# Substitutions in an antibody Fv modelled against a KH domain

The target was the KH domain of *Caenorhabditis briggsae* ankyrin repeat and KH domain-containing protein CBG24701: VKAYEFTVPGKIVSRVIGKSGSNINAVREATLAQIEIDKLCGSKEDDRHITVRGSADVVSMAVNII

The starting antibody Fv was: VH: QVQLQESGPGLVKPSETLSLTCTVSGGSISEVYYEWGWIRQPPGKGLEWIGSIYDDEDTYYNPSLKSRVTISVDTSKNQFSLKMNSMTAADTAVYYCARLINQLLSILQLSLIIYIDYWGQGTLVTVSS VL: QSALTQPPSVSGAPGQRVAISCTGSSANIRLVKFVHWYQQLPRTAPKLLIYGNNKRPSGVPDRFSGSQSGTSASLVITGLQPEDEADYFCQSSDYRRGITVFGTGTKVTVL

Predicted starting complex, target first:
């Protein structure tokens, strides 16, 4: 199982997640990757941590969806 | 088919506040994947993005205008609005409202594309004494 | 710097090929990764012509095409027709800063 971790500026995290999770859930459904976003623990403007987990092939697909 | 229509005064005095409203028909302002924005074009010149609103807490502004611009949404009326304070002659322009598509292409590279698929017809706002 | 650079004008005879460049300055070089194009006919609102560098929305003729390489993007019109006489604008976004930037605009003249 591979894990791929990165940060997203808080300013744009809503665009990454999408309204009602639309963007992030589309990635979950297309790739079957496990995708986690850190809970909001401070300012909404703070960077958020995202983790993508799965097999190497699944993780690669999840991080390169077009 | 989605349609956007600007409304508001065509004449604003210097130092006063511009208030424009965009009415959305043929679709819901609450649909996912969309932002709602304002762009202006001085006569004979190019396009300048003013700002856009993704939801009540996620509003994005052109840094050069941010101090005097507010964009808001009224979902019950299917409308969004622009207020711009301290108008001057340099603010004379055609003002367009627009629907922007927000599409995530790559989560790792944070490749979001944001582009306009529908424009309003535009409304000329003249700033003059 | 808040604009992408385009030539002020290009021209061609009917049937010819014209190309319009869209480039970032050194401060805006990152903005040319995904570029969108709008056509503005005289006294009308702009309309979407190309999105995502090279994709055409329904209703846009295939004589309009786009590409992106390195630090620039290009809009190409083949088979130039009189109705293509218009202003053309590129656009991109700095999604990390949450801003959207237009190009300076190019007038296409059909000779």
């Amino acid at each position: 199982v591979k894990a791929y971790e990165f940060t997203v500026p808080g300013k744009i995290v809503s665009r990454v997640i999408g309204k009602s999770g639309s963007n992030i859930n589309a990635v979950r459904e297309a790739t079957l990757a496990q995708i986690e976003i850190d809970k909001l623990c401070g300012s909404k403007e703070d960077d958020r941590h995202i983790t993508v987990r799965g097999s190497a092939d699944v993780v690669s697909m999840a991080v390169n969806i077009i | 088919q989605v349609q956007l229509q600007e409304s508001g005064p065509g004449l604003v005095k210097p130092s006063e506040t511009l208030s424009l409203t965009c009415t959305v028909s043929g679709g819901s302002i609450s649909e996912v994947y969309y932002e709602w924005g304002w762009i202006r074009q001085p006569p004979g010149k190019g396009l300048e993005w003013i700002g856009s609103i993704y939801d009540d807490e996620d509003t994005y502004y052109n840094p050069s205008l941010k101090s005097r611009v507010t964009i808001s949404v009224d979902t019950s009326k299917n409308q969004f609005s622009l207020k711009m304070n301290s108008m001057t002659a340099a603010d004379t322009a055609v003002y367009y409202c627009a629907r922007l598509i927000n599409q995530l292409l790559s989560i790792l590279q944070l490749s979001l594309i944001i582009y306009i698929d529908y424009w309003g017809q535009g409304t000329l706002v003249t700033v003059s004494s | 710097q808040s604009a992408l650079t385009q030539p002020p004008s290009v021209s061609g005879a009917p049937g010819q090929r014209v190309a319009i460049s869209c480039t970032g300055s050194s401060a805006n070089i990152r903005l040319v990764k995904f570029v969108h194009w709008y056509q503005q006919l005289p006294r009308t609102a702009p309309k979407l012509l190309i999105y995502g560098n090279n994709k055409r929305p329904s209703g846009v003729p295939d004589r309009f095409s786009g590409s992106q390489s390195g630090t620039s993007a290009s809009l190409v019109i083949t088979g130039l027709q009189p109705e293509d006489e218009a202003d053309y604008f590129c656009q991109s976004s700095d999604y990390r800063r949450g801003i959207t930037v237009f190009g300076t605009g190019t007038k296409v003249t059909v000779l």

The target site included a helical stretch with basic Lys11 and Arg15, hydrophobic strand residues such as Phe6 and Val52, and the C-terminal segment through Ile66. Numbering is sequential along each chain. All structures and binding effects were computed, not measured, and may be mistaken. Each design was made from, and compared with, the best so far, called the reference.

## Design 1

Heavy-chain p.Tyr60Phe (CDR-H2) and p.Gln109Pro (CDR-H3) were introduced into the starting Fv, whose placement was too uncertain to assign contacts.

Predicted binding improved, making this the reference. Phe60 lay against target Arg15, while Pro109 only grazed target Val63. A less polar ring or a stiffer loop may have helped, but the two effects could not be separated.

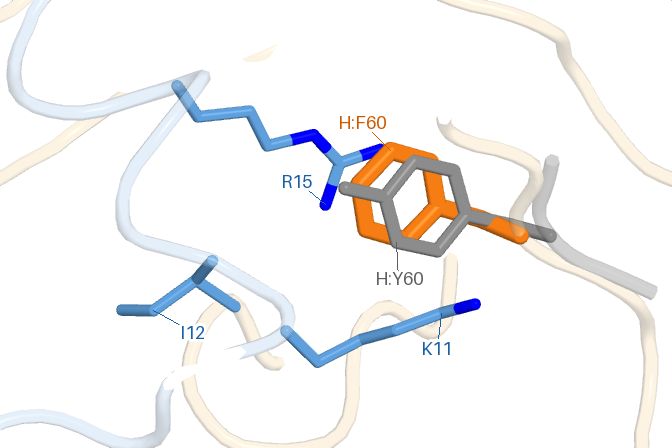
Heavy-chain p.Tyr60Phe (old side chain gray, new orange) beside target Lys11, Ile12 and Arg15 (blue). In every panel, a dashed line is a polar contact in that particular model; only those that persist from model to model count as bonds in the text.

## Design 2

Heavy-chain p.Phe60Arg replaced the ring on target Arg15, and light-chain p.Tyr95Trp (CDR-L3) enlarged the ring on target Ile12.

By the model, this design was far less likely to bind, and it was discarded. No reliable pose emerged. Arginine may have been repelled by target Arg15, or tryptophan may have fitted poorly.

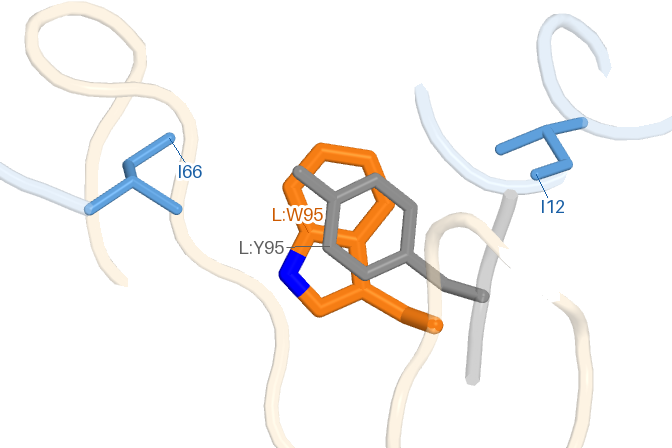
Light-chain p.Tyr95Trp with target Ile12 and Ile66.

## Design 3

Heavy-chain p.Tyr54Asp (CDR-H2) removed a tyrosine that touched target Ser14 and Gly18 and hydrogen-bonded to the target Lys19 backbone. Heavy-chain p.Ile107Pro (CDR-H3) altered a residue nestled against target Phe6, Val27, Val52 and Ala62.

Predicted binding was reduced, so the reference stood. The pose became uncertain. Both substitutions gave up nonpolar surface, and proline could also have distorted the loop.

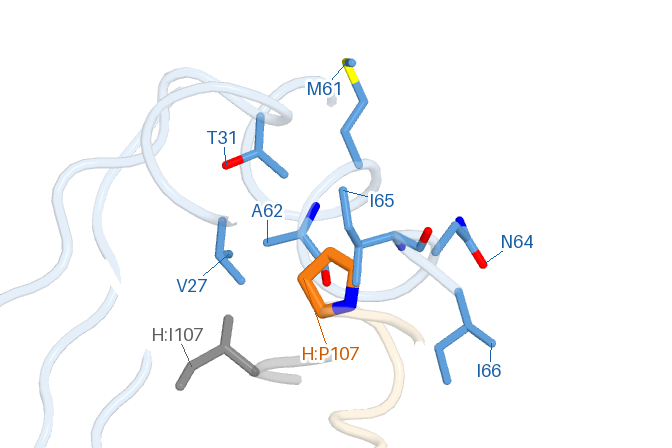
Heavy-chain p.Ile107Pro, overlaid on the earlier pose, near target Val27, Ala62 and Ile65.

## Design 4

Heavy-chain p.Tyr54Leu replaced the same tyrosine beside target Ser14, Gly18 and Lys19. Light-chain p.Gly98Glu (CDR-L3) added a side chain where glycine had scarcely reached target Ile12 and Arg15.

The model judged binding more likely, and both were kept. Leu54 rested on target Ser14 and Arg15. Glu98 packed against target Lys11 and Ile12, forming a salt bridge with the lysine. This added contact plausibly helped, while position 54 apparently needed no aromatic ring.

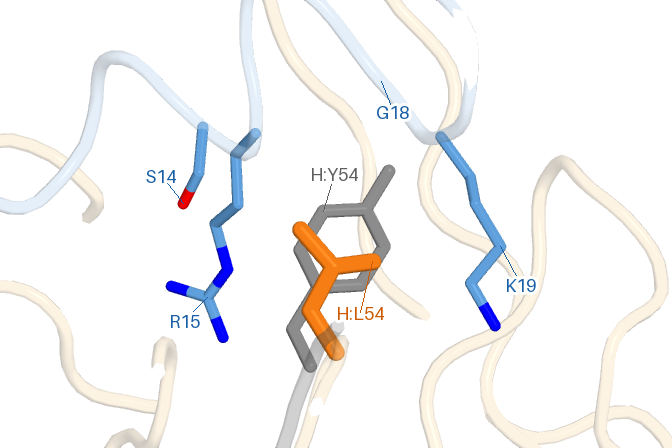
Heavy-chain p.Tyr54Leu with target Ser14, Arg15, Gly18 and Lys19.

## Design 5

Heavy-chain p.Val32Asp (CDR-H1) changed a valine lying on target Lys19 and Ser22. Heavy-chain p.Ser106Arg (CDR-H3) lengthened a residue that brushed target Ala62, Ile65 and Ile66.

Predicted binding fell sharply, and Design 4 remained the reference. The Fv could not be placed reliably. Despite the nearby lysine, aspartate may have been a poor replacement for valine's nonpolar contact, although the arginine's share was unresolved.

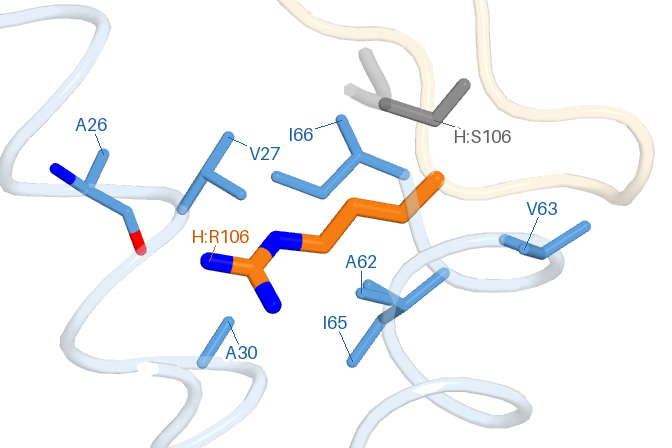
Heavy-chain p.Ser106Arg, overlaid on the earlier pose, near target Ala62, Ile65 and Ile66.

## Design 6

Heavy-chain p.Leu108Pro (CDR-H3) replaced a leucine that contacted target Tyr4, Phe6, Val52 and Val63 and shared a backbone hydrogen bond with the last. Heavy-chain p.Ile114Leu (CDR-H3) altered a contact with target Arg15.

Binding became much less likely in the model, and neither was retained. Pro108 touched only target Val52, Leu114 made no stable contact, and heavy-chain Leu104 and Ile107 also lost packing. Proline's constrained backbone may have displaced this hydrophobic stretch.

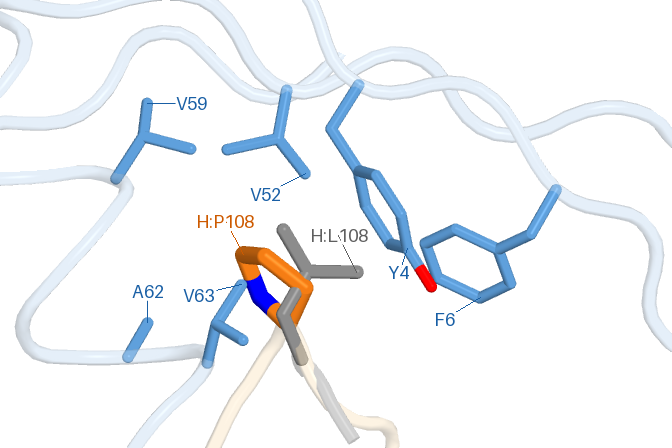
Heavy-chain p.Leu108Pro with target Tyr4, Phe6, Val52 and Val63.

## Design 7

Heavy-chain p.Gln103Lys (CDR-H3) changed a residue at the fringe of target Asn23 and Ile66. Light-chain p.Glu98Leu replaced the glutamate that packed against target Ile12 and paired with target Lys11.

This became the reference, with improved predicted binding. Lys103 remained peripheral, and Leu98 kept both packing partners without the salt bridge. Heavy-chain Glu31 and Leu54 gained contacts with target Lys19. Covering the nonpolar parts of target Lys11 and Ile12 may therefore have mattered more than pairing charges.

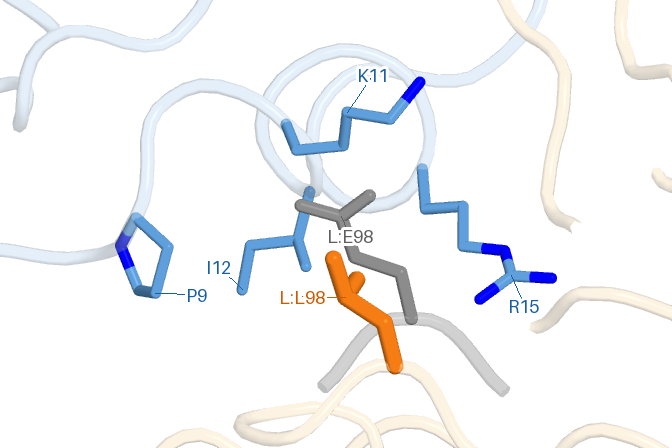
Light-chain p.Glu98Leu with target Lys11 and Ile12.

## Design 8

In CDR-H3, heavy-chain p.Ile107Phe enlarged the residue against target Phe6, Val27, Ile35 and Val52, while p.Leu110Ile reshaped one against target Phe6 and Val16.

The pair greatly reduced predicted binding and was dropped. Phe107 exchanged target Ile35 and Val52 for Ile24 and Val63, and Ile110 exchanged target Phe6 for Val8. New backbone hydrogen bonds formed, but heavy-chain Glu31, Leu54 and Thr59 lost contacts with target Lys19 or Lys11. A poorer fit in the hydrophobic patch may have shifted the whole Fv.

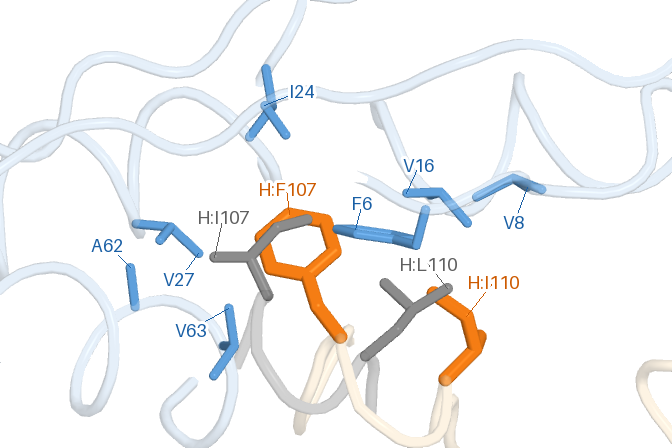
Heavy-chain p.Ile107Phe and p.Leu110Ile among target Phe6, Val8, Val16 and Val27.

## Design 9

Heavy-chain p.Ser106Arg, at a serine now resting on target Ala62, was combined with p.Leu108Val, at the leucine against target Tyr4, Phe6, Val52 and Val59.

Predicted binding was improved, and both were carried forward. Arg106 lay along target Ser60 and Ala62 and hydrogen-bonded to the Ser60 backbone, probably benefiting from its reach. Val108 kept all its predecessor's partners except target Phe6. Arginine's acceptance here pointed to heavy-chain Asp32 as the problem in Design 5, although the backgrounds differed.

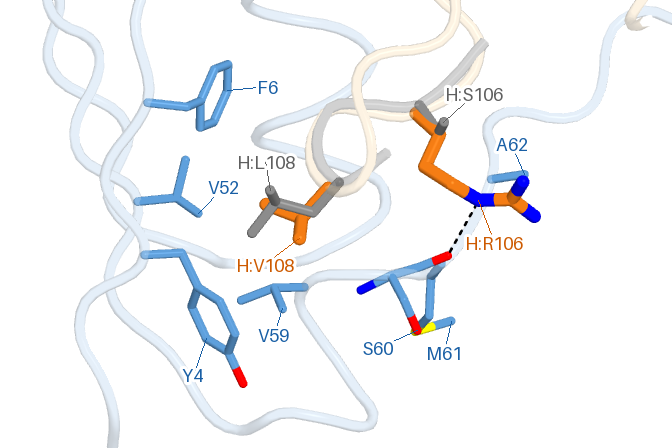
Heavy-chain p.Leu108Val and p.Ser106Arg with target Tyr4, Val52, Ser60 and Ala62.

## Design 10

Heavy-chain p.Ser30Thr (CDR-H1) and p.Ser52Gly (CDR-H2) replaced serines in glancing contact with target Lys19 and Arg15, respectively.

The model found binding far less likely, leaving Design 9 as the reference. No dependable pose remained. Such slight contacts did not explain the loss; altered loop conformations were one possibility.

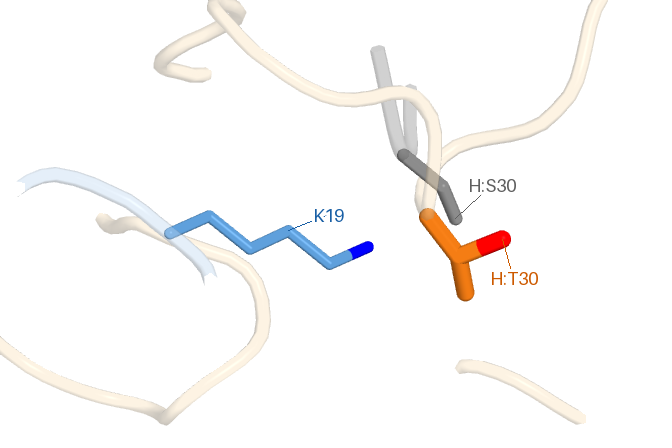
Heavy-chain p.Ser30Thr near target Lys19.

## Design 11

Heavy-chain p.Tyr33Trp (CDR-H1) enlarged the ring on target Ser22, and p.Phe60Val removed the ring against target Lys11 and Arg15.

Predicted binding declined, and the reference was unchanged. Trp33 additionally reached target Asn23, but Val60 hardly met either basic residue. Valine was probably too short, and a new salt bridge from heavy-chain Asp58 to target Arg15 did not offset the losses.

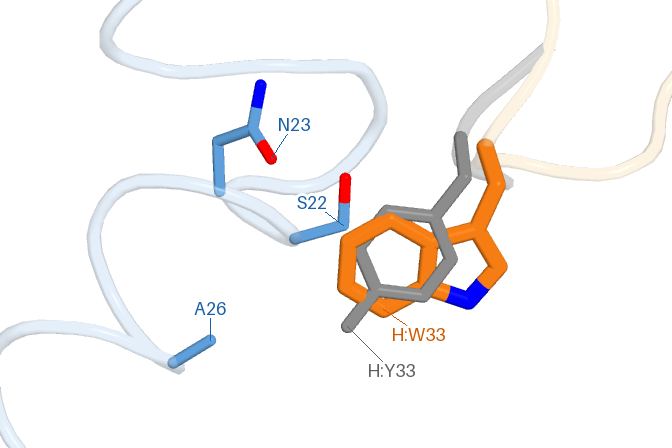
Heavy-chain p.Tyr33Trp with target Ser22, Asn23 and Ala26.

## Design 12

Heavy-chain p.Phe60Tyr restored the hydroxyl beside target Lys11 and Arg15, while p.Val108Pro replaced the valine on target Tyr4, Val52 and Val59.

A large reduction in predicted binding ruled this design out. Tyr60 hydrogen-bonded to the target Lys11 backbone, and Pro108 kept valine's partners. However, heavy-chain Leu105 and Arg106 lost their hydrogen bonds to the backbone of target Val63 and Ser60. As in Design 6, proline may have disturbed its neighbours, though the tyrosine could also have contributed.

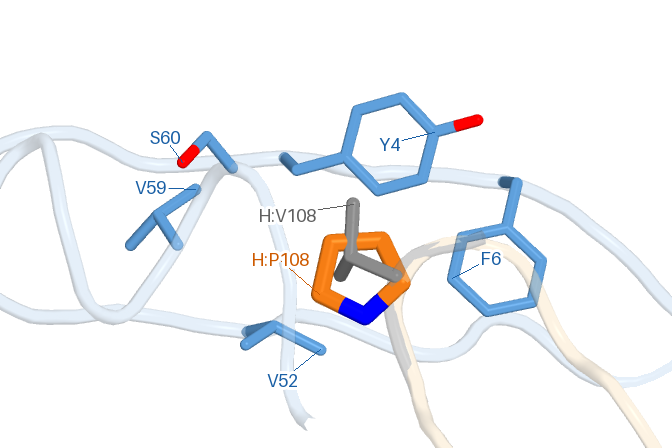
Heavy-chain p.Val108Pro with target Tyr4, Val52 and Val59.

## Design 13

Heavy-chain p.Glu57Gln (CDR-H2) neutralised a residue whose backbone hydrogen-bonded to target Lys44. Heavy-chain p.Arg106Val shortened the side chain that touched target Ala62 and bonded to the target Ser60 backbone.

This design was less likely to bind, by the model, and was set aside. Gln57 only skimmed target Lys44, while Val106 kept the packing without the hydrogen bond. Either lost bond could have been responsible.

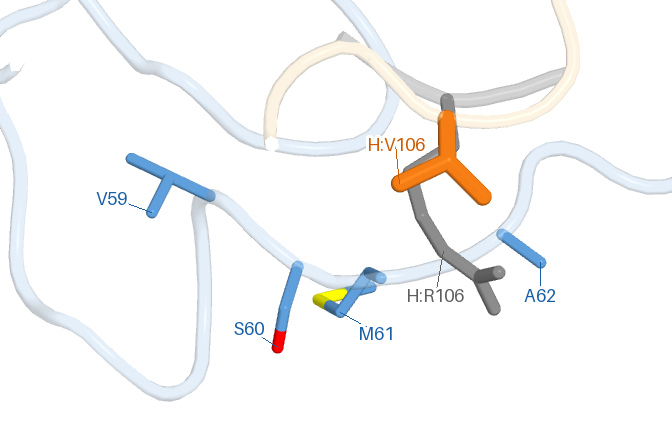
Heavy-chain p.Arg106Val with target Ser60 and Ala62.

## Design 14

Heavy-chain p.Ile29Met (CDR-H1) changed a residue in marginal contact with target Lys19, and light-chain p.Tyr95Arg replaced the ring on target Ile12.

Predicted binding was much reduced, and the reference was retained. Neither new residue held a lasting contact, and CDR-H2 lost interactions with target Ser14 and Lys44. Together with Design 2, this suggested that tyrosine fitted target Ile12 particularly well, although neither design isolated it.

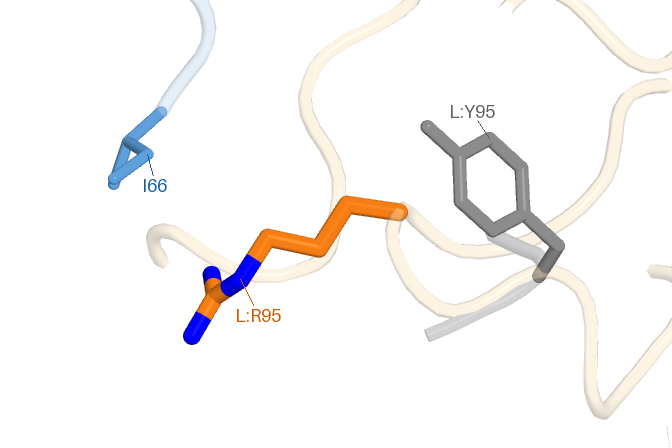
Light-chain p.Tyr95Arg near target Ile66, with the earlier binder overlaid on the new pose.

## Design 15

Heavy-chain p.Tyr33Asn removed the ring on target Ser22, while p.Leu112Met (CDR-H3) altered a residue lying against target Arg15.

Modelled binding was reduced, so neither was adopted. Asn33 made little contact with target Ser22. Met112 additionally reached target Val16, but heavy-chain Asn102 lost its hydrogen bond to the target Arg15 backbone. Lost aromatic packing or rearrangement around the arginine may have been the cause.

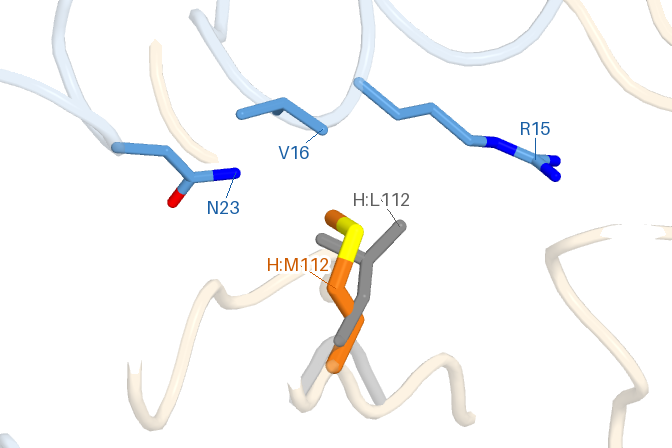
Heavy-chain p.Leu112Met with target Arg15, Val16 and Asn23.

## The final design and the target's preferences

Design 9 was the best overall: VH: QVQLQESGPGLVKPSETLSLTCTVSGGSISEVYYEWGWIRQPPGKGLEWIGSILDDEDTFYNPSLKSRVTISVDTSKNQFSLKMNSMTAADTAVYYCARLINKLLRIVPLSLIIYIDYWGQGTLVTVSS VL: QSALTQPPSVSGAPGQRVAISCTGSSANIRLVKFVHWYQQLPRTAPKLLIYGNNKRPSGVPDRFSGSQSGTSASLVITGLQPEDEADYFCQSSDYRRLITVFGTGTKVTVL

It carried heavy-chain p.Tyr54Leu, p.Tyr60Phe, p.Gln103Lys, p.Ser106Arg, p.Leu108Val and p.Gln109Pro, with light-chain p.Gly98Leu. Its modelled interface was well defined, and its predicted binding far exceeded that of the starting Fv.

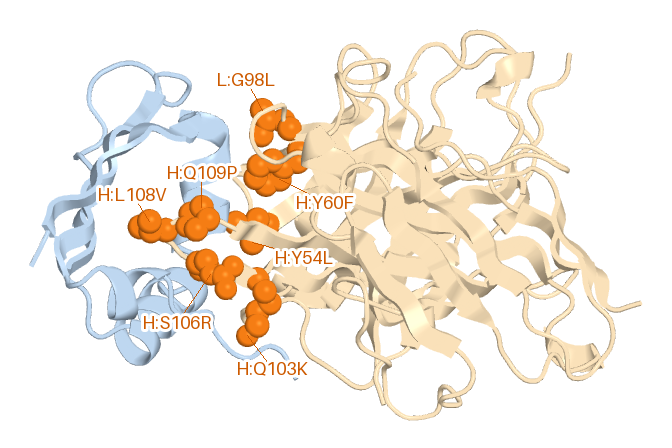
The final complex, with the target pale blue, the binder pale orange and substituted side chains as orange spheres.

Because substitutions came in pairs, preferences at single positions remained inferences. The predictions favored aliphatic heavy-chain Leu104, Ile107 and Val108 against the patch containing target Tyr4, Phe6, Val27 and Val52, with heavy-chain Arg106 reaching the target Ser60 backbone. Around target Lys11, Ile12 and Arg15, they favored largely nonpolar packing from heavy-chain Phe60 and light-chain Tyr95 and Leu98. Heavy-chain Glu35 and Asp58 supplied salt bridges to target Arg15 and Lys44, while heavy-chain Val32 and Tyr33 covered target Ser22.

The predictions disfavored designs with proline at heavy-chain 107 or 108, phenylalanine at 107, aspartate at 32 or 54, or replacements for heavy-chain Tyr33, Phe60 or light-chain Tyr95. Even heavy-chain Ser30 and Ser52, at the edge of the interface, appeared best left alone.